The target was a GatB/YqeY domain-containing protein from Bacillota, possibly a single domain of it: MSTKERLTEDMKQAMKDKEAGKLRLSVIRMVRASIKNVEIDRKKELAEEEVLDVLAKELKLRRDAMAEFEKANRLDLVENLEKEVAVLMAYLPQQLTEEEVRVFVADAVQETQASTAKDMGKVMAALMPKVKGRADGKLVNTIVREMLNN

The starting design was a 69-residue minibinder: MTAKELYKKAKRDVKEAKRAFKEGEEPDPEPVEMAEARLELLKQLTGYTPKNPNPPEGIEQFVREVQAQ

The site was a largely helical surface, with the target's greasy M30, L61 and F69 set among charged residues such as K36, E68 and E84. The binder's second helix ran past target K36, M30 and E84, its loop residue P56 lay near target F69, and its third helix followed the target stretch from L61 to F69. All structures and outcomes here were computed, with no experiment behind them. Each variant was built on the baseline, the best design up to that point.

## Variant 1: positions 37 and 44

For the A37->I, Q44->M variant, the interface was predicted to be far worse. In the binder's second helix, A37 had rested on target M30 and Q44 on target E84. The variant could not be placed reliably. Isoleucine may have crowded a close approach, or methionine may have been a poor neighbour for the carboxylate.

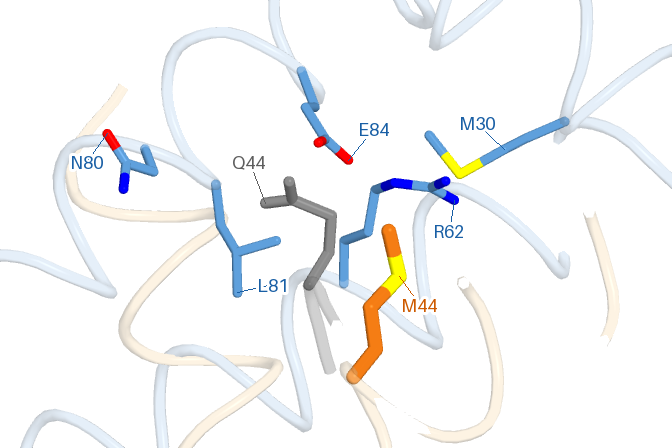
Q44->M laid onto the earlier pose near target M30, L81 and E84, with the old side chain gray, the new one orange and target residues blue. The close-ups each come from a single predicted structure, whose polar contacts are dashed; the text goes by what most predictions agree on, which may be fewer bonds.

## Variant 2: positions 40 and 62

The E40->W, F62->Y variant was predicted to engage the target about as strongly as the baseline, which was retained. The pose was different, however. Binder W40 still met target M30, while Y62 gave up the third-helix contacts that phenylalanine had made with target D64, A65 and E68.

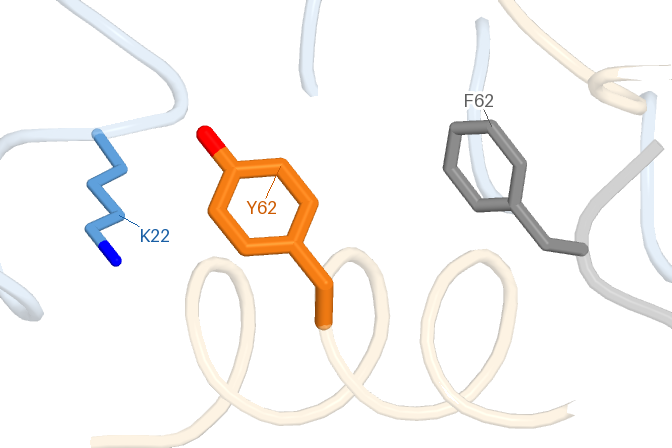
F62->Y near target K22, with the old binder laid onto the new pose.

## Variant 3: positions 30 and 66

E30->L with V66->P appeared detrimental to predicted binding. Binder E30 had formed a salt bridge with target K36, and V66 had leaned on target L61. No trustworthy pose emerged. Leucine cannot pair with a lysine's charge, and proline tends to disrupt a helix, so either could have been responsible.

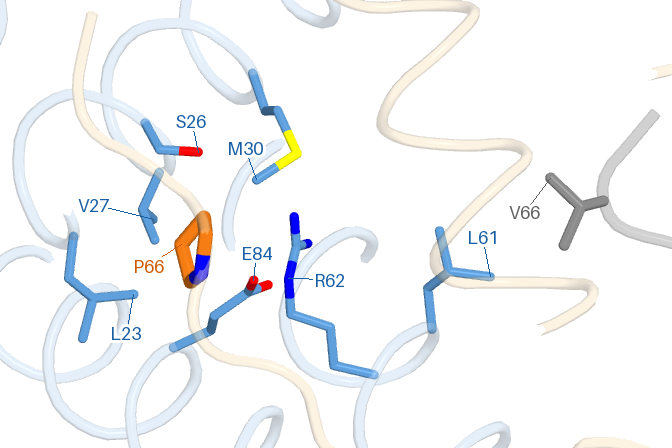
V66->P laid onto the earlier pose, near target M30, L61 and R62.

## Variant 4: positions 37 and 58

With A37->R and G58->Y, predicted binding was essentially unaffected, and the baseline stood. In a different pose, binder R37 traded alanine's contact with target M30 for a hydrogen bond to target S34, a salt bridge to E58 and contact with L61. Binder position 58 stayed unengaged. The new polar links brought no net gain.

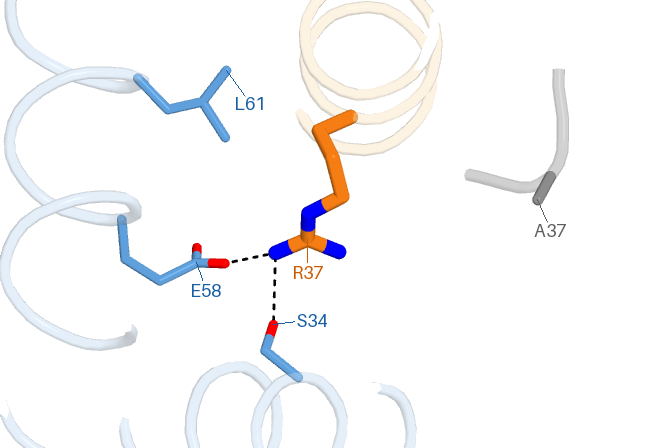
A37->R with target S34, E58 and L61, the old binder laid onto the new pose.

## Variant 5: positions 21 and 61

For the F21->R, Q61->R variant, the modelled interface was about as good as before. Neither binder position, in the first and third helices respectively, held a lasting contact with the target before or after, which probably explains the indifference. The swaps were not kept.

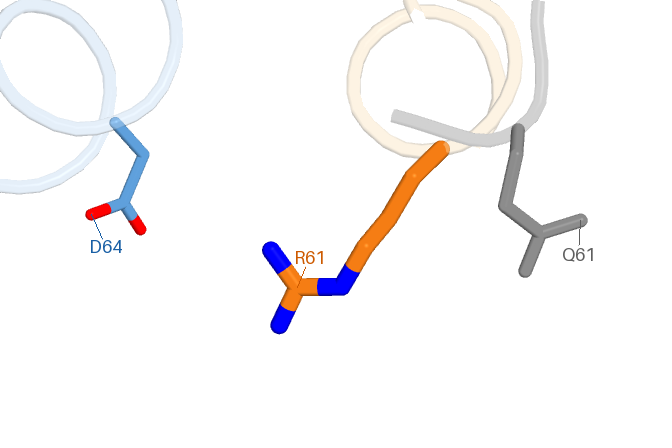
Q61->R near target D64.

## Variant 6: positions 44 and 58

The Q44->F, G58->H variant was predicted to engage the target less strongly than the baseline. Binder G58 had been unengaged, whereas Q44 had lain against target E84. The pose became uncertain. Like methionine earlier, phenylalanine offered that carboxylate no good hydrogen-bond donor, though neither was tried alone.

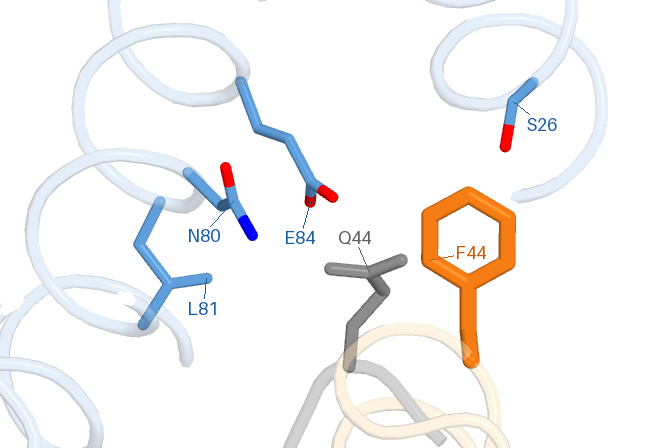
Q44->F near target S26, N80, L81 and E84.

## Variant 7: positions 46 and 57

T46->V with E57->Y appeared strongly detrimental to predicted binding. Binder T46, in the second helix, had only grazed target F69, and E57, in the third, had made no consistent contact. The variant found no convincing pose, a loss these slight contacts did not explain.

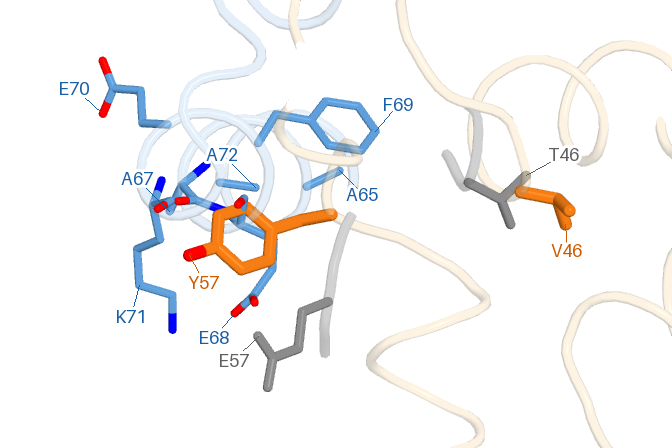
E57->Y and T46->V laid onto the earlier pose, near target E68, F69 and A72.

## Variant 8: positions 44 and 62

With Q44->R and F62->I, predicted binding improved, and this became the baseline. Binder R44 formed a salt bridge with target E84 and also reached M30, plausibly suiting a spot that is both acidic and greasy. The smaller binder I62 kept target D64 and A65 but released E68.

Elsewhere, binder L45 gained target R62 and binder E65 paired with target K60, while binder E30 lost its bridge to target K36 and binder M34 left target N37. Neither swap could be credited alone.

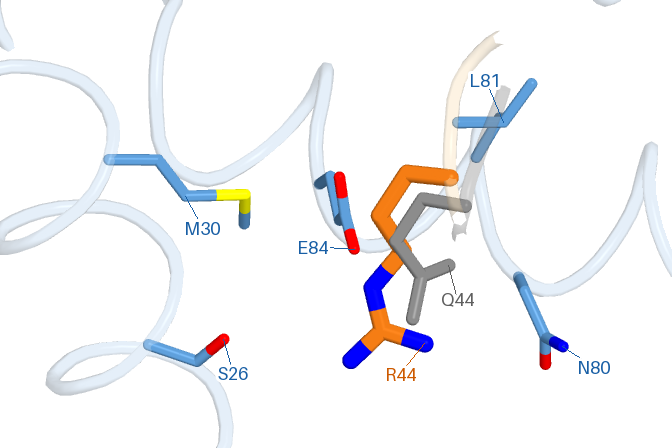
Q44->R among target S26, M30, L81 and E84.

## Variant 9: positions 30, 40, 59 and 62

For the E30->D, E40->D, I59->F, I62->L variant, the predicted interface was far worse. Binder E30 had by now only brushed target K36, but E40 had met target M30, I59 target E68 and F69, and I62 target D64 and A65. No reliable pose remained. Although chemically conservative, the swaps altered reach and shape at several contact points, which may have spoiled the fit.

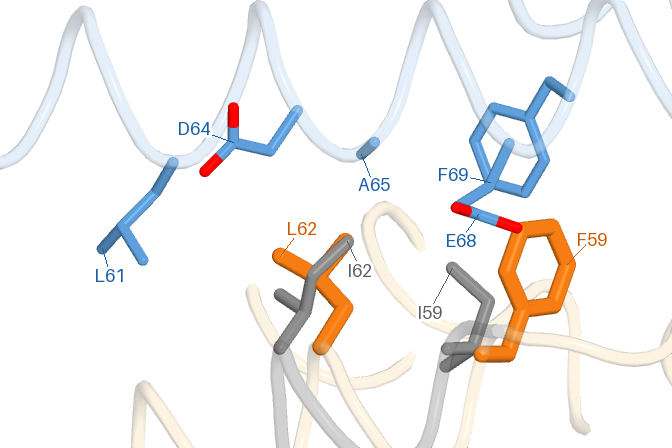
I62->L and I59->F near target D64, A65, E68 and F69.

## Variant 10: positions 38 and 58

The R38->V, G58->P variant was predicted to engage the target less strongly. Binder R38 and G58 had only skimmed target N37 and E68, respectively. In a different pose, V38 settled against target L61 and P58 held no contact. Proline may have disturbed the third helix, and the new greasy contact did not compensate.

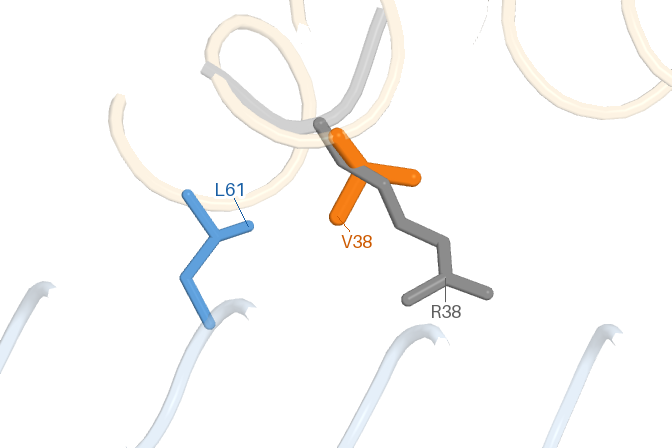
R38->V beside target L61, with the old binder laid onto the new pose.

## Variant 11: positions 34 and 42

M34->Y with L42->I appeared beneficial to predicted binding, and both were carried forward. In the second helix, binder Y34 lay against target A33 and K36, just as methionine had, while position 42 remained off the interface. A ring may cover alanine and the lysine's hydrocarbon stem better, but an indirect contribution from I42 could not be excluded.

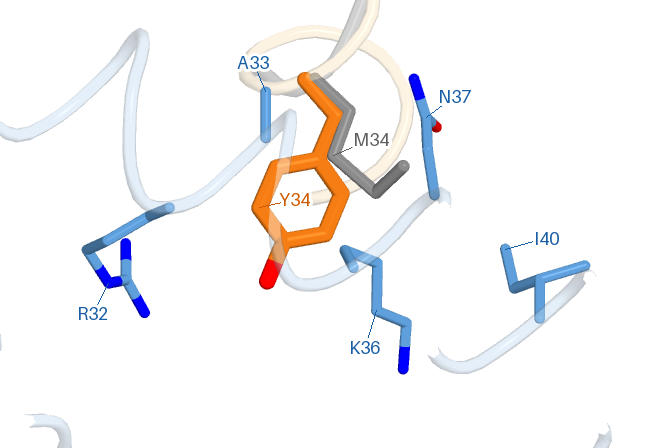
M34->Y beside target R32, A33 and K36.

## Variant 12: positions 33, 38, 65 and 66

With E33->L, R38->S, E65->D and V66->T, predicted binding suffered badly. Binder E65 had bridged to target K60 and leaned on L61, despite sitting near the like-charged D64. The shorter aspartate held neither contact, perhaps for lack of reach. Binder T66 lost valine's light touch on target L61, S38 grazed L61 instead of N37, and position 33 stayed unengaged.

The pose also shifted, separating binder Y34, A37 and L41 from target K36, R29 and M30, respectively.

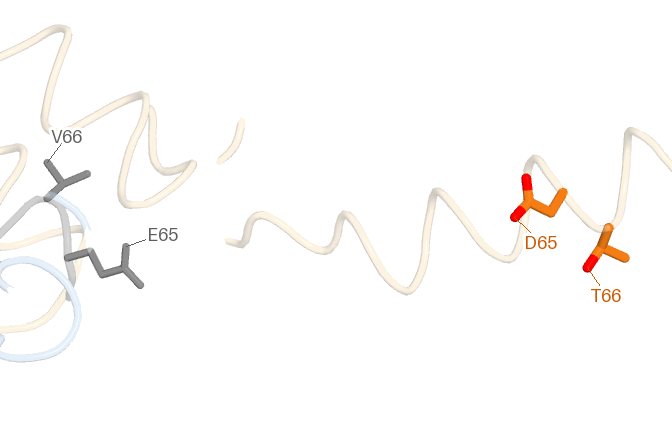
E65->D and V66->T, with the old binder laid onto the new pose and no target residue close enough to draw.

## Variant 13: positions 44 and 58

For the R44->Q, G58->N variant, the modelled interface was far worse. Binder Q44 kept target M30 and E84, exchanging the salt bridge for hydrogen bonds to N80 and E84, and binder N58 pressed more closely on target E68. Binder Q69 gained a hydrogen bond to target E58 as binder L41 left it. Losing the charge pair may have hurt, though N58 remained a suspect.

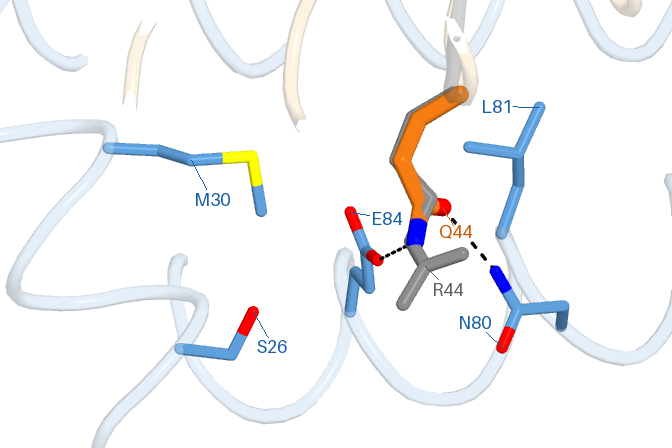
R44->Q near target M30, N80 and E84.

## Variant 14: positions 44, 51, 55 and 66

The R44->H, K51->A, P55->V, V66->L variant was predicted to engage the target more strongly, and became the baseline. Binder H44 lay against target E84 and hydrogen-bonded to it, without arginine's salt bridge or M30 contact, so that bridge was evidently dispensable. Binder loop positions 51 and 55 stayed clear of the target, and L66 only brushed target L61, as valine had.

Binder Y34 gained target R32 and binder E40 hydrogen-bonded to target S26, while binder L41 left target E58. The second helix may have seated better, but no single swap could be credited.

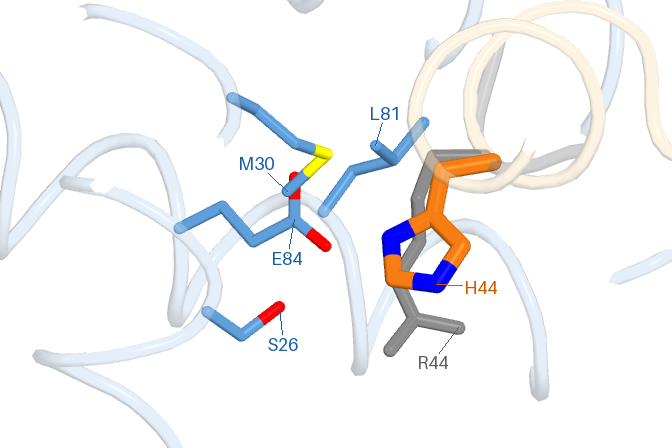
R44->H near target S26, M30, L81 and E84.

## Variant 15: positions 45 and 62

L45->K with I62->V appeared highly detrimental to predicted binding. Binder L45 had nestled against target L61 and R62, and I62 against target D64 and A65. The variant had no dependable pose. Lysine would put a positive charge beside a leucine and an arginine, a likely mismatch, while valine may have left a gap.

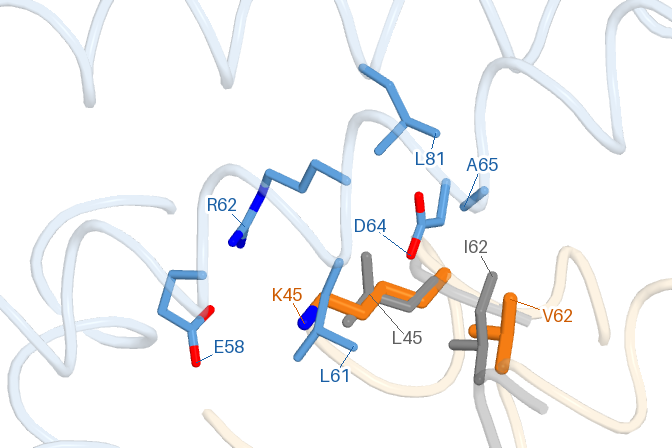
L45->K and I62->V near target L61, R62, D64 and A65.

## Variant 16: positions 34, 40, 47 and 69

With Y34->W, E40->T, G47->Y and Q69->Y, predicted binding suffered greatly. Binder Y34 had covered target R32, A33 and K36, and E40 had engaged target S26 and M30. Binder loop residues G47 and Q69 had made only glancing contacts, near target F69 and E58 respectively. The pose could not be resolved. Added bulk or threonine's short reach could each have been to blame.

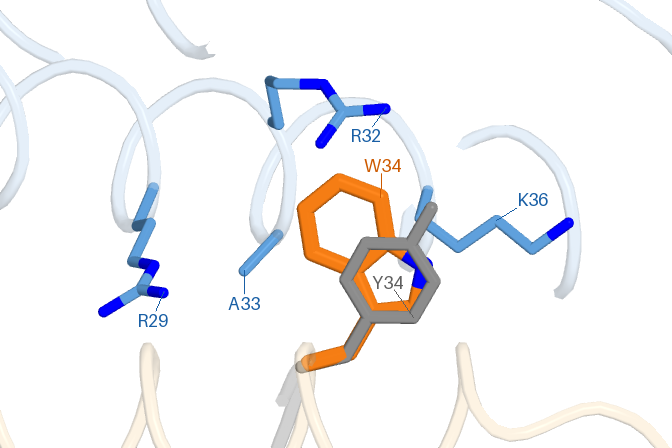
Y34->W near target R29, R32, A33 and K36.

## Variant 17: positions 47 and 59

For the G47->E, I59->M variant, the predicted interface was far worse. Binder E47 turned glycine's glancing contacts with target F69 and L77 into firm ones and bridged to R74, while M59 kept isoleucine's partners, target E68 and F69. Binder H44 gained target L81, but binder E40 lost target M30. The contacts hardly explained the drop; perhaps the loop needed glycine's backbone freedom.

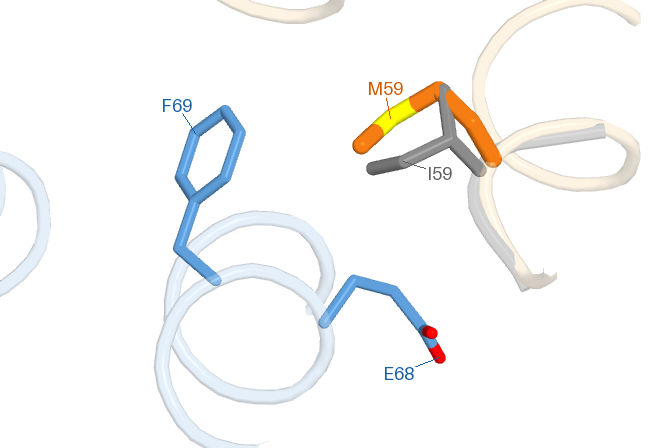
I59->M beside target E68 and F69.

## Variant 18: positions 8 and 18

The K8->E, K18->E variant was predicted to engage the target about as strongly as the baseline, and was not kept. Both positions lay in the binder's first helix, off the interface before and after, so reversing their charges apparently mattered little.

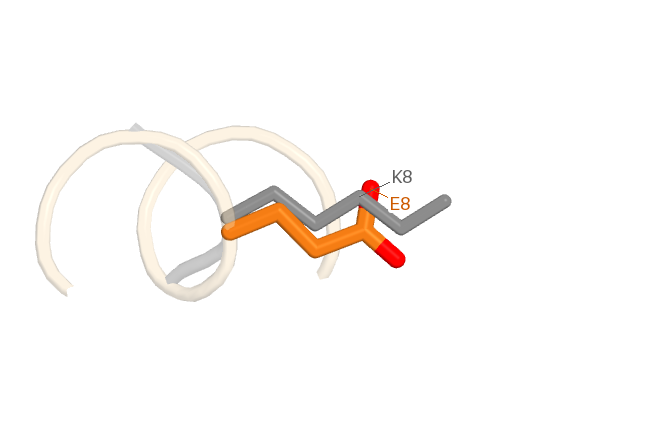
K8->E, with no target residue close enough to draw.

## What this target wants from a binder

The best design was variant 14, carrying M34->Y, L42->I, Q44->H, K51->A, P55->V, F62->I and V66->L. It had a confidently modelled interface and was predicted to bind far better than the start.

Its sequence was: MTAKELYKKAKRDVKEAKRAFKEGEEPDPEPVEYAEARLELIKHLTGYTPANPNVPEGIEQIVRELQAQ

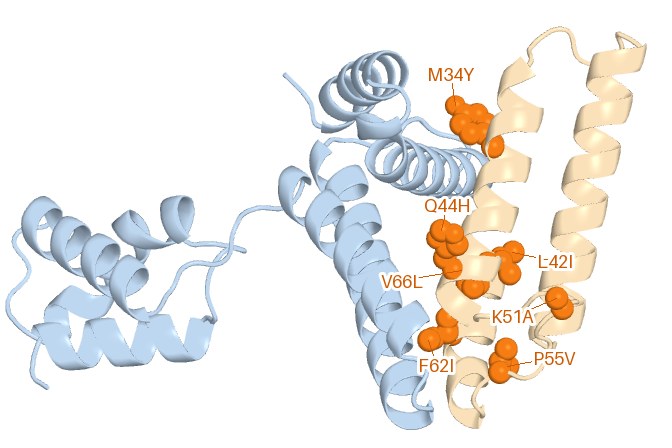
The final complex, with the target pale blue, the binder pale orange and the side chains that differ from the start as orange spheres.

Since swaps always came in groups, the preferences at individual positions remained inferences. Along the binder's second helix, the predictions favored tyrosine at 34 over target R32, A33 and K36, a small alanine at 37 against target R29, and glutamate at 40 reaching target S26 and M30. They favored leucines at 41 and 45, the first on target M30 and the second on target L61 and R62. At 44, histidine or arginine appeared to suit target E84.

Further along, the favored design set binder P56 against target F69 and A72, and branched, greasy isoleucines at 59 and 62 against target E68 and F69 and target D64 and A65, respectively. Binder E65 had the length to lie on target L61 and reach a lysine, K57 in the final model.

The predictions disfavored variants with hydrophobic residues at binder position 44, lysine at 45, shortened side chains at 40 or 65, replacements for G47 or I59, or prolines in the third helix. Extra contacts and salt bridges were no guarantee of a better prediction.